Scientist: The target is gluconokinase from Pseudomonadota, possibly just one domain of it: MSGALVVMGVSGCGKSTLAKAIAVALGWHFIEGDDCHPASNIAKMRAGIPLCDSDRWPFLNSVAATLRRYVDVGAVASCSALRLSYRDRIRAECCQVRFVLPVVSPDCLKARMASREGHFMPVSLLESQIASLELPTATEQAIYVDGAASTAEQVRQALSALGPNARAKSGTSSLPHRSAGSGAV

The starting minibinder is: MSIREKYEELLKFLEENEEFFKADPNAFIFYRFAKEQFEKIIKNDELMEYMLKYGLALVEYKKYEEAKQ

Backbone model:
């Protein structure tokens, strides 16, 4: 599968860092999935209130539409996508998408959450995410990386599982003339 | 079945199936992670529910691969 990746998993597993690094390595567009949340979802998450499915559908639709918009040049999104139905929603809009899961120990997750600056997720929200987690099914052909390894090693593991066909398609989308709006936006 | 009994059953499954998972280098990353955590957590059960999901996913992976034969 080429053209679209989602780095999934519970908070603290390193989704955004890994998704950015994979996008850089492939020359693909990076999508910060949390930017796709409506303001009401952001308020709930700040208050420690778990999102329900009706909160998630507009968010998931936005992530999926953004992936589809960039699929021809390649895109990597960060998005928890904890349940199969959420991943199926993204797949319905962008059928090329594959999911990357960093596997992270419970102790590592707790340590990462305890040390986060500026914003931290309350313990109750982590517990809710763990309860919601449905790991990729066998038919999903998900890609696993060792979340305890360095980011560079996780990228190598992900690219190894993708094989050369991601590079043969839109992986060469290092389009120099597309320089609009990077970084600062 | 108790959560500890499920945990022990899955640990046995992991121990018995290492060669199967070695054949797929990417699946082996998941397998090694699961096995190492199962061995470490056996005396502290607070996160057993999280790790049970990984064990069950590997059971399903094996069933799917065998059904393709």
């Amino acid at each position: 599968m080429s053209g679209a990746l989602v780095v999934m998993g519970v908070s603290g597993c390193g989704k955004s860092t890994l998704a950015k690094a994979i996008a850089v390595a492939l020359g693909w567009h990076f999508i910060e999935g949390d930017d796709c949340h409506p303001a009401s979802n952001i308020a709930k998450m700040r208050a420690g209130i778990p999102l329900c499915d009706s909160d998630r559908w507009p968010f998931l639709n936005s992530v999926a539409a953004t992936l589809r918009r960039y699929v021809d040049v390649g895109a990597v999104a960060s998005c928890s996508a904890l349940r199969l139905s959420y991943r199926d929603r993204i797949r319905a809009e962008c059928c090329q998408v594959r999911f990357v899961l960093p596997v992270v120990s419970p102790d590592c997750l707790k340590a990462r959450m305890a040390s986060r600056e500026g914003h931290f997720m309350p313990v109750s929200l982590l517990e809710s995410q763990i309860a919601s987690l449905e790991l990729p099914t066998a038919t999903e052909q998900a890609i696993y990386v060792d979340g305890a390894a360095s980011t560079a090693e996780q990228v190598r593991q992900a690219l190894s599982a993708l094989g050369p066909n991601a590079r043969a398609k839109s992986g060469t989308s290092s389009l120099p003339h597309r320089s609009a709006g990077s970084g600062a936006v | 079945m108790s959560i500890r009994e499920k945990y022990e059953e899955l640990l046995k499954f992991l121990e018995e199936n290492e060669e199967f998972f070695k054949a797929d280098p990417n699946a082996f990353i998941f397998y090694r992670f699961a096995k190492e955590q199962f061995e470490k957590i056996i005396k502290n059960d607070e996160l057993m529910e999280y790790m049970l999901k990984y064990g069950l996913a590997l059971v399903e992976y094996k069933k799917y691969e065998e059904a393709k034969q």

Colleague: Every structure and binding outcome here is predicted from a modeled interface, not measured.

Scientist: With the starting binder as the reference, do I29T, F33Y, I41K and M51H together improve the fit to the target?

Colleague: No, predicted binding is far worse. In the reference, binder I29 lies against target V145, D146 and Q157, F33 against V103, V104 and S105, and both I41 and M51 against P106. The variant has no reliable placement. Making all these nonpolar side chains more polar probably spoils their packing, but no single substitution can be blamed.

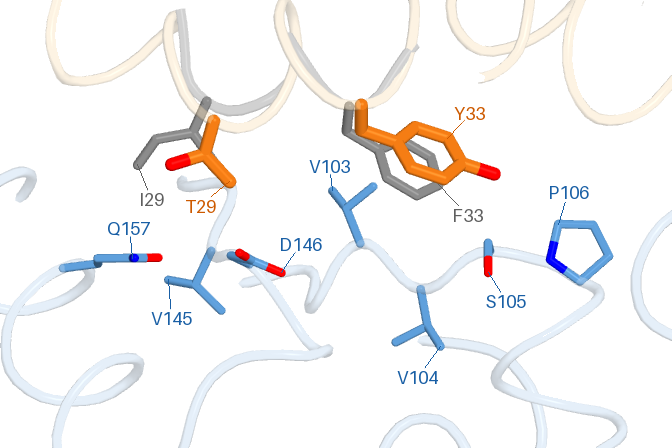
F33Y and I29T near target V103 to P106, V145, D146 and Q157, with old side chains gray, new ones orange and target residues blue. Throughout, dashed lines are the polar contacts of just the one model drawn; some don't hold up in repeat predictions, and the text doesn't count them.

Scientist: Does a variant with K6E, F30P, E49K and M51A hold the target more tightly?

Colleague: Seemingly not; its predicted grip is much looser, with no dependable pose. Binder K6 and E49 have no lasting target contacts, but F30 rests on target Y144 and M51 on P106. Proline may distort the binder's second helix and alanine offers less surface, though their effects can't be separated here.

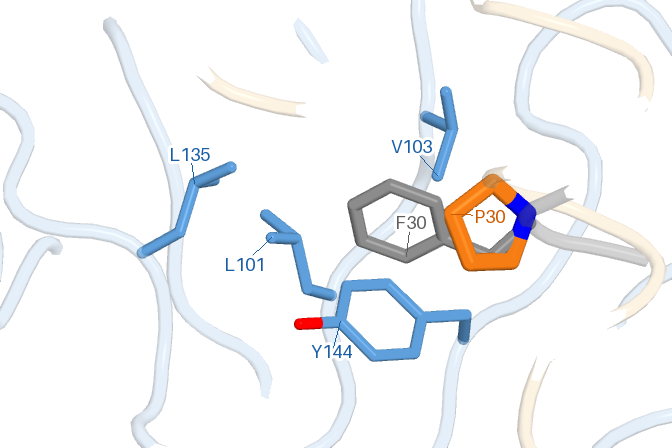
F30P beside target L101, V103, L135 and Y144.

Scientist: If Y64R went into the binder, would the complex be more or less stable?

Colleague: Less stable, by prediction. Y64, in the binder's third helix, lies on target A138 and T139. With arginine the pose becomes uncertain. A flat ring may cover these small residues better than a flexible, charged chain.

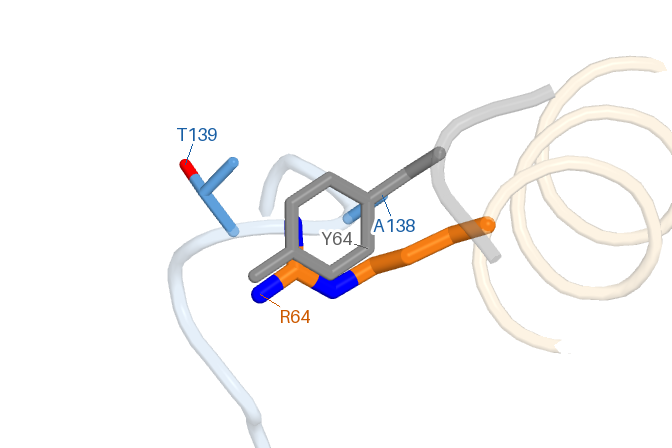
Y64R beside target A138 and T139.

Scientist: Would you expect N26Y to loosen the binder's hold?

Colleague: Yes, the modeled hold loosens greatly. N26, in the binder's second helix, touches target I143 and A161 and hydrogen-bonds to the backbone of Y144. The tyrosine variant finds no convincing position. A small amide suits the exposed backbone of a strand, and a bulky ring probably can't reproduce that geometry.

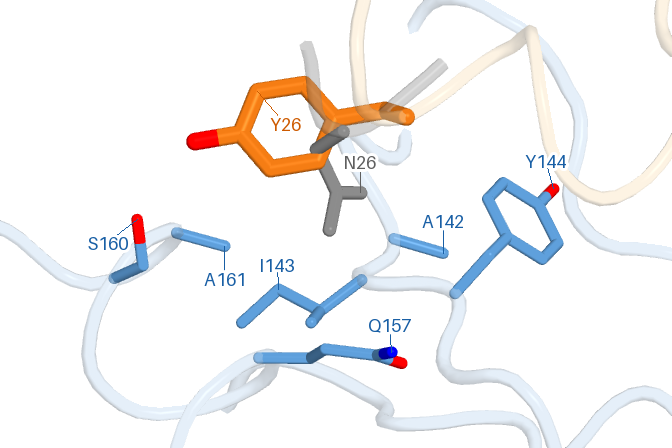
N26Y with target A142, I143, Y144, Q157, S160 and A161.

Scientist: Assess whether N26M damages binding.

Colleague: It does; predicted binding suffers badly, again without a trustworthy pose. Methionine is slimmer than tyrosine and could in principle pack against target I143, but it lacks asparagine's amide. Both results suggest that this site needs a compact hydrogen-bonding partner for the Y144 backbone.

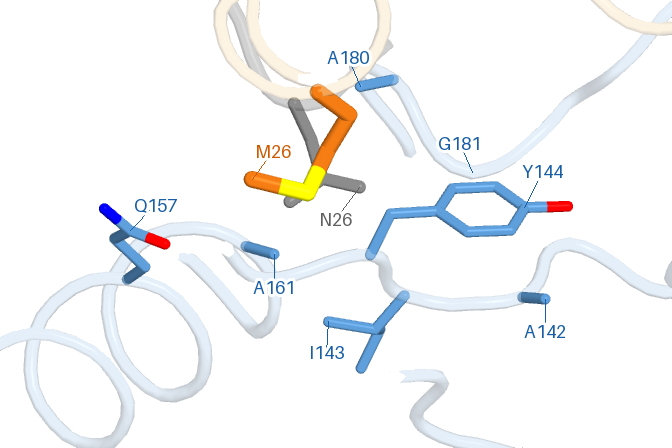
N26M with nearby target residues, including I143, Y144, Q157 and A161.

Scientist: Does Y50M improve complementarity at the interface?

Colleague: No, computed binding worsens. Y50, in the binder's third helix, packs against target P106, L109 and I130 and hydrogen-bonds to the V104 backbone. The variant can't be placed with confidence. Methionine keeps the nonpolar character but gives up the ring and hydroxyl, and either loss could matter.

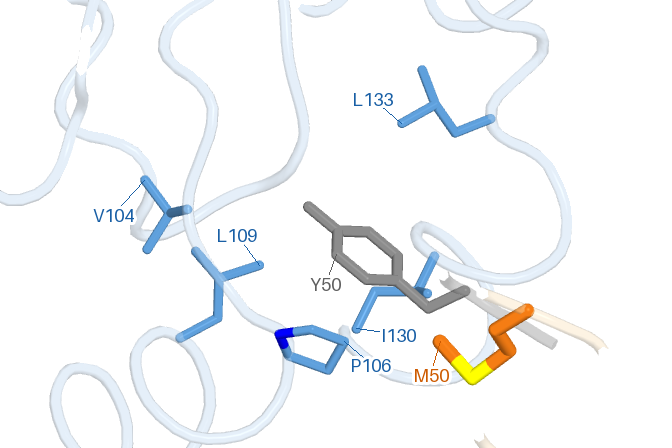
Y50M among target V104, P106, L109, I130 and L133.

Scientist: Does the Y64K variant hold on more tightly?

Colleague: Seemingly not; the predicted grip loosens and the pose is unclear. Like arginine, lysine replaces the ring over target A138 and T139 with a long, positive chain, and neither target residue offers an opposite charge.

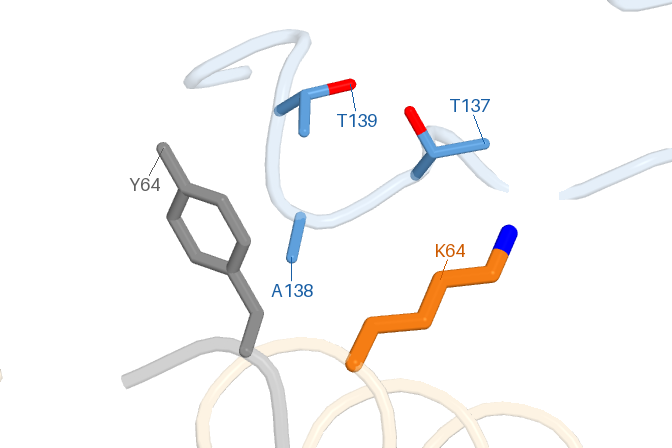
Y64K near target T137, A138 and T139.

Scientist: Would F33I make the complex more or less stable?

Colleague: Much more stable in the prediction, so this variant becomes the reference. In the binder's second helix, F33 touches target V103, V104 and S105, whereas isoleucine keeps V103 and reaches D146. Binder N26 also gains packing on target Y144, while binder L47 leaves P106. The compact, branched side chain may let the helix settle better against the target's strands.

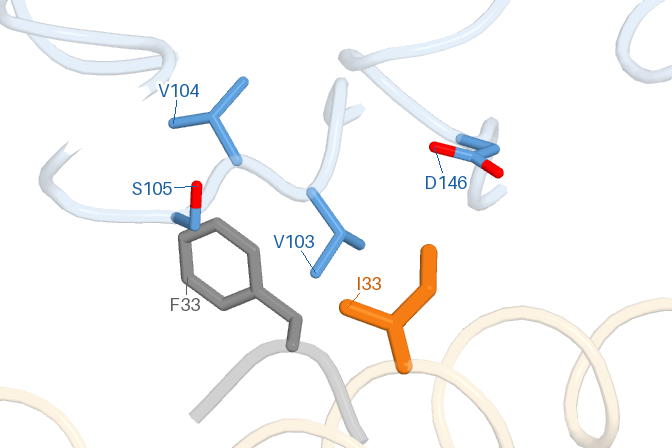
F33I with target V103, V104, S105 and D146.

Scientist: Would you expect F30P by itself to loosen the hold?

Colleague: Yes, the predicted hold is far weaker. Binder F30 now spans target L135 and Y144; proline keeps only Y144, and the pose shifts. Binder N26 loses its packing on I143 and Y144 and its backbone hydrogen bond. Binder L47 gains target P106 and K110, and Y50 bonds to the V104 backbone, apparently without compensating. Proline both removes the aromatic ring and lacks the backbone NH that a helix uses, so it may dislodge the nearby N26 anchor.

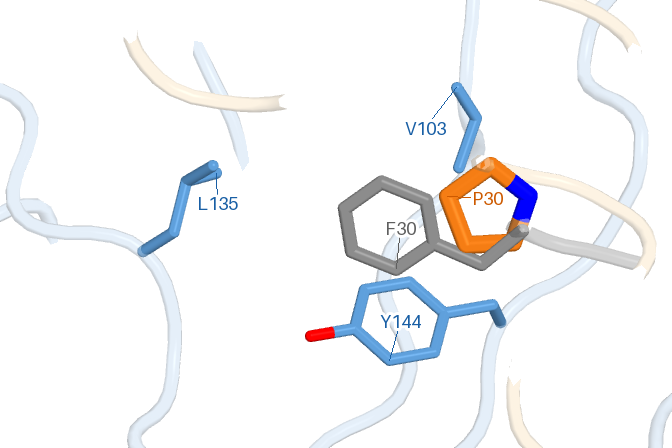
F30P beside target V103, L135 and Y144.

Scientist: Assess whether Y64L harms binding.

Colleague: It does; modeled binding drops sharply, leaving no credible pose. Leucine is uncharged, so charge alone is unlikely to explain the losses at this position. What leucine, lysine and arginine all lack is tyrosine's phenol ring, which seems to suit target A138 and T139.

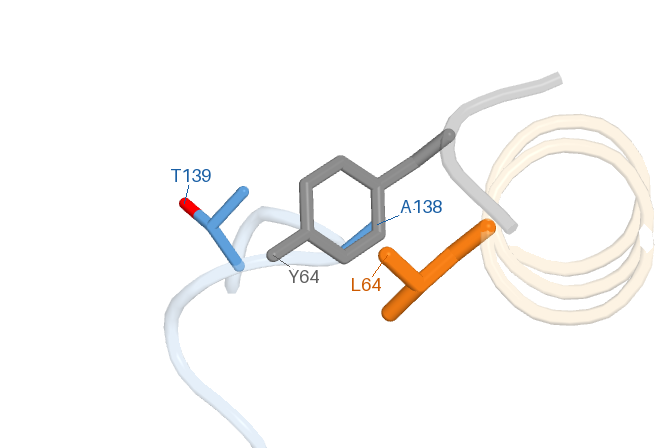
Y64L beside target A138 and T139.

Scientist: Does I33L improve the fit?

Colleague: No, predicted binding is much worse. Binder I33 sits against target V103 and D146, while the leucine variant has no dependable placement. The two are isomers that branch at different carbons, so exact shape probably matters. The contacts don't reveal why leucine fares so much worse when the larger phenylalanine can be accommodated.

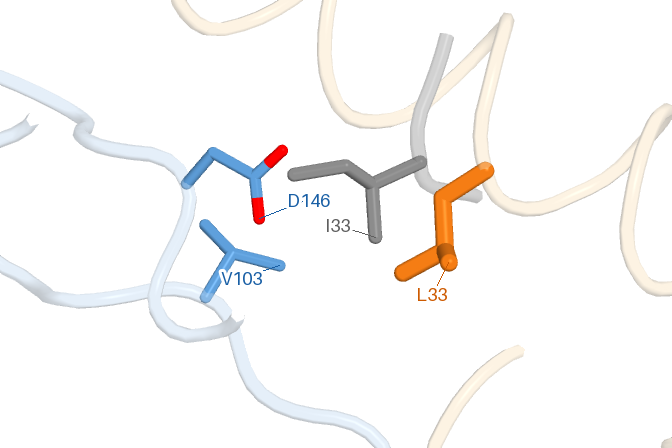
I33L near target V103 and D146, with the variant laid onto the earlier design's pose.

Scientist: Does the A57M variant grip the target more tightly?

Colleague: Seemingly yes; predicted binding improves, and it becomes the reference. Position 57, in the binder's third helix, touches target L135 both before and after. With no new partner, the likely explanation is that methionine's longer, flexible side chain covers that leucine more fully.

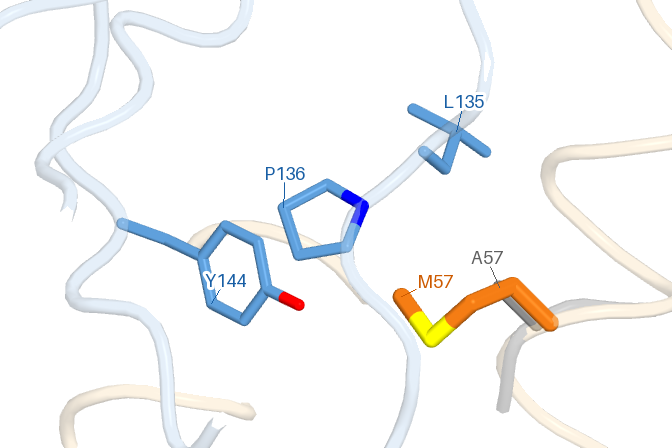
A57M with target L135, P136 and Y144.

Scientist: With I33A, would the complex be more or less stable?

Colleague: Far less stable, as computed, and the pose is uncertain. Alanine's single methyl probably leaves a gap where isoleucine meets target V103 and D146. Together with leucine, this suggests the site needs both enough bulk and a suitable shape.

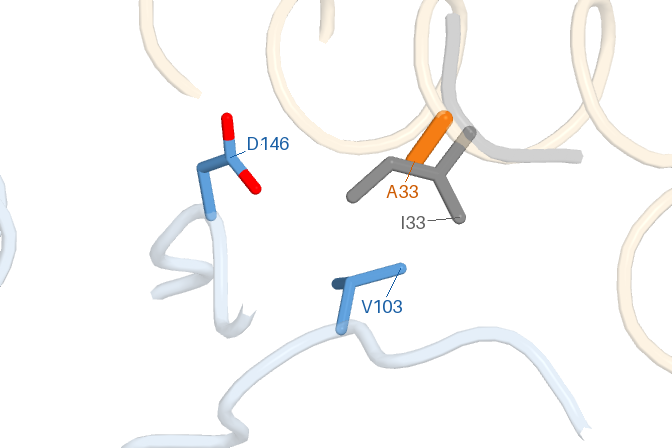
I33A near target V103 and D146.

Scientist: Would you expect D24Q, I29Y, M57T and Y64W together to loosen the hold?

Colleague: Yes, it is predicted to loosen greatly, with no reliable pose. Binder D24 is in a loop without a steady target partner. However, I29 fits against target Y144, V145, D146 and Q157, M57 against L135, and Y64 against A138 and T139. Tyrosine and tryptophan may crowd their sites, and threonine may cover L135 poorly, but the variant doesn't tell us which matters.

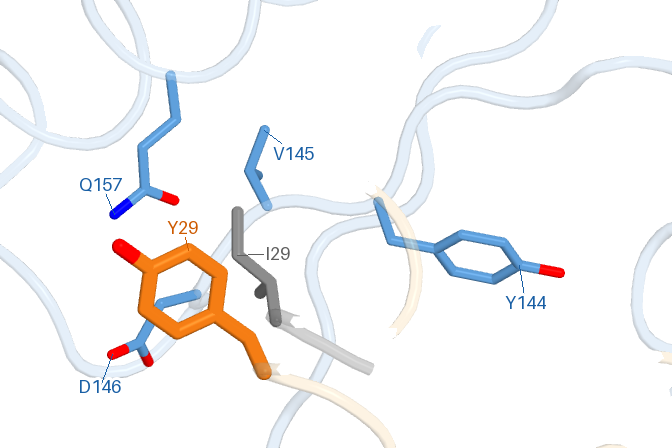
I29Y beside target Y144, V145, D146 and Q157.

Scientist: Assess whether combining I33F, L47E, K63E and E65M damages binding.

Colleague: It doesn't; predicted binding improves, making this the reference. The restored F33 trades target D146 for V104 and S105 while keeping V103, and binder R32 loses a salt bridge to D146. Binder positions 47, in a loop, and 63 and 65, in the third helix, have no steady target contact before or after.

The contacts don't explain the gain, especially since isoleucine earlier outperformed phenylalanine. The preference at 33 may depend on the surrounding sequence, or the other substitutions may outweigh a cost there. None can be credited individually.

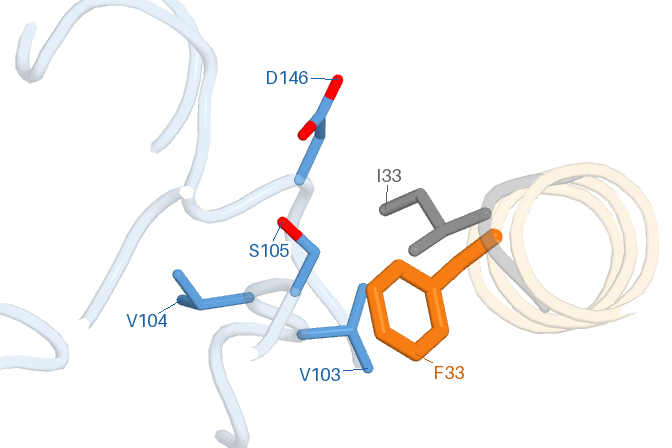
I33F with target V103, V104, S105 and D146.

Scientist: Does K68Q improve complementarity with the target?

Colleague: No, modeled binding worsens. Neither side chain, near the end of the binder's third helix, makes a lasting target contact. Yet elsewhere binder Q37 loses target S105, Y50 loses A131 and M51 loses P106. Removing the positive charge may act indirectly, but the contacts don't show how.

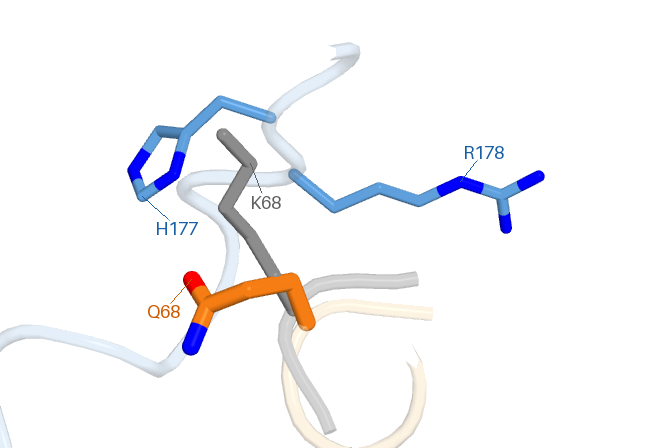
K68Q and target H177 and R178, with the old binder laid onto the new pose.

Scientist: Which design is best overall?

Colleague: The one carrying L47E, A57M, K63E and E65M, with F33 as it began. Its predicted binding is far better than the start's, and its modeled interface is confident.

Its sequence is: MSIREKYEELLKFLEENEEFFKADPNAFIFYRFAKEQFEKIIKNDEEMEYMLKYGLMLVEYKEYMEAKQ

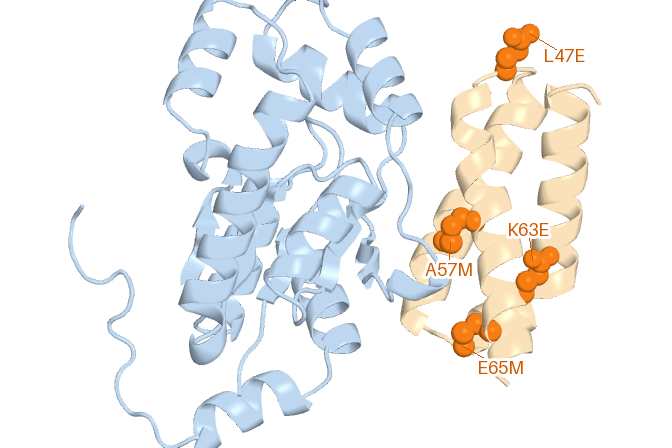
The whole final complex, with the target pale blue, the binder pale orange and side chains that differ from the start as orange spheres.

Scientist: What does this target want from a binder?

Colleague: The predictions favor two helices presenting closely fitted nonpolar side chains, with a few polar anchors. On the binder's second helix, they favor a small amide at 26 for the target's Y144 backbone, and F30 over V103, L135 and Y144. Position 33 takes isoleucine or phenylalanine against V103, depending perhaps on context. I29 lies along target Y144 to D146, Q37 touches S105 and K40 forms a salt bridge with D107, though none of these three is tested alone.

On the third helix, they favor a longer nonpolar side chain, methionine, at 57 against target L135, which binder K53 and Y54 also touch. Tyrosine is preferred at 50, now against target E127, I130 and A131, and at 64, over A138 and T139. Binder M51 covers target P106, and K53 hydrogen-bonds to the backbone of I130, A131 and L133.

The predictions argue against tyrosine or methionine at 26, proline at 30, leucine or alanine at 33, methionine at 50, and leucine or positive side chains at 64. They also favor keeping K68, so a position without a steady contact isn't necessarily free to change.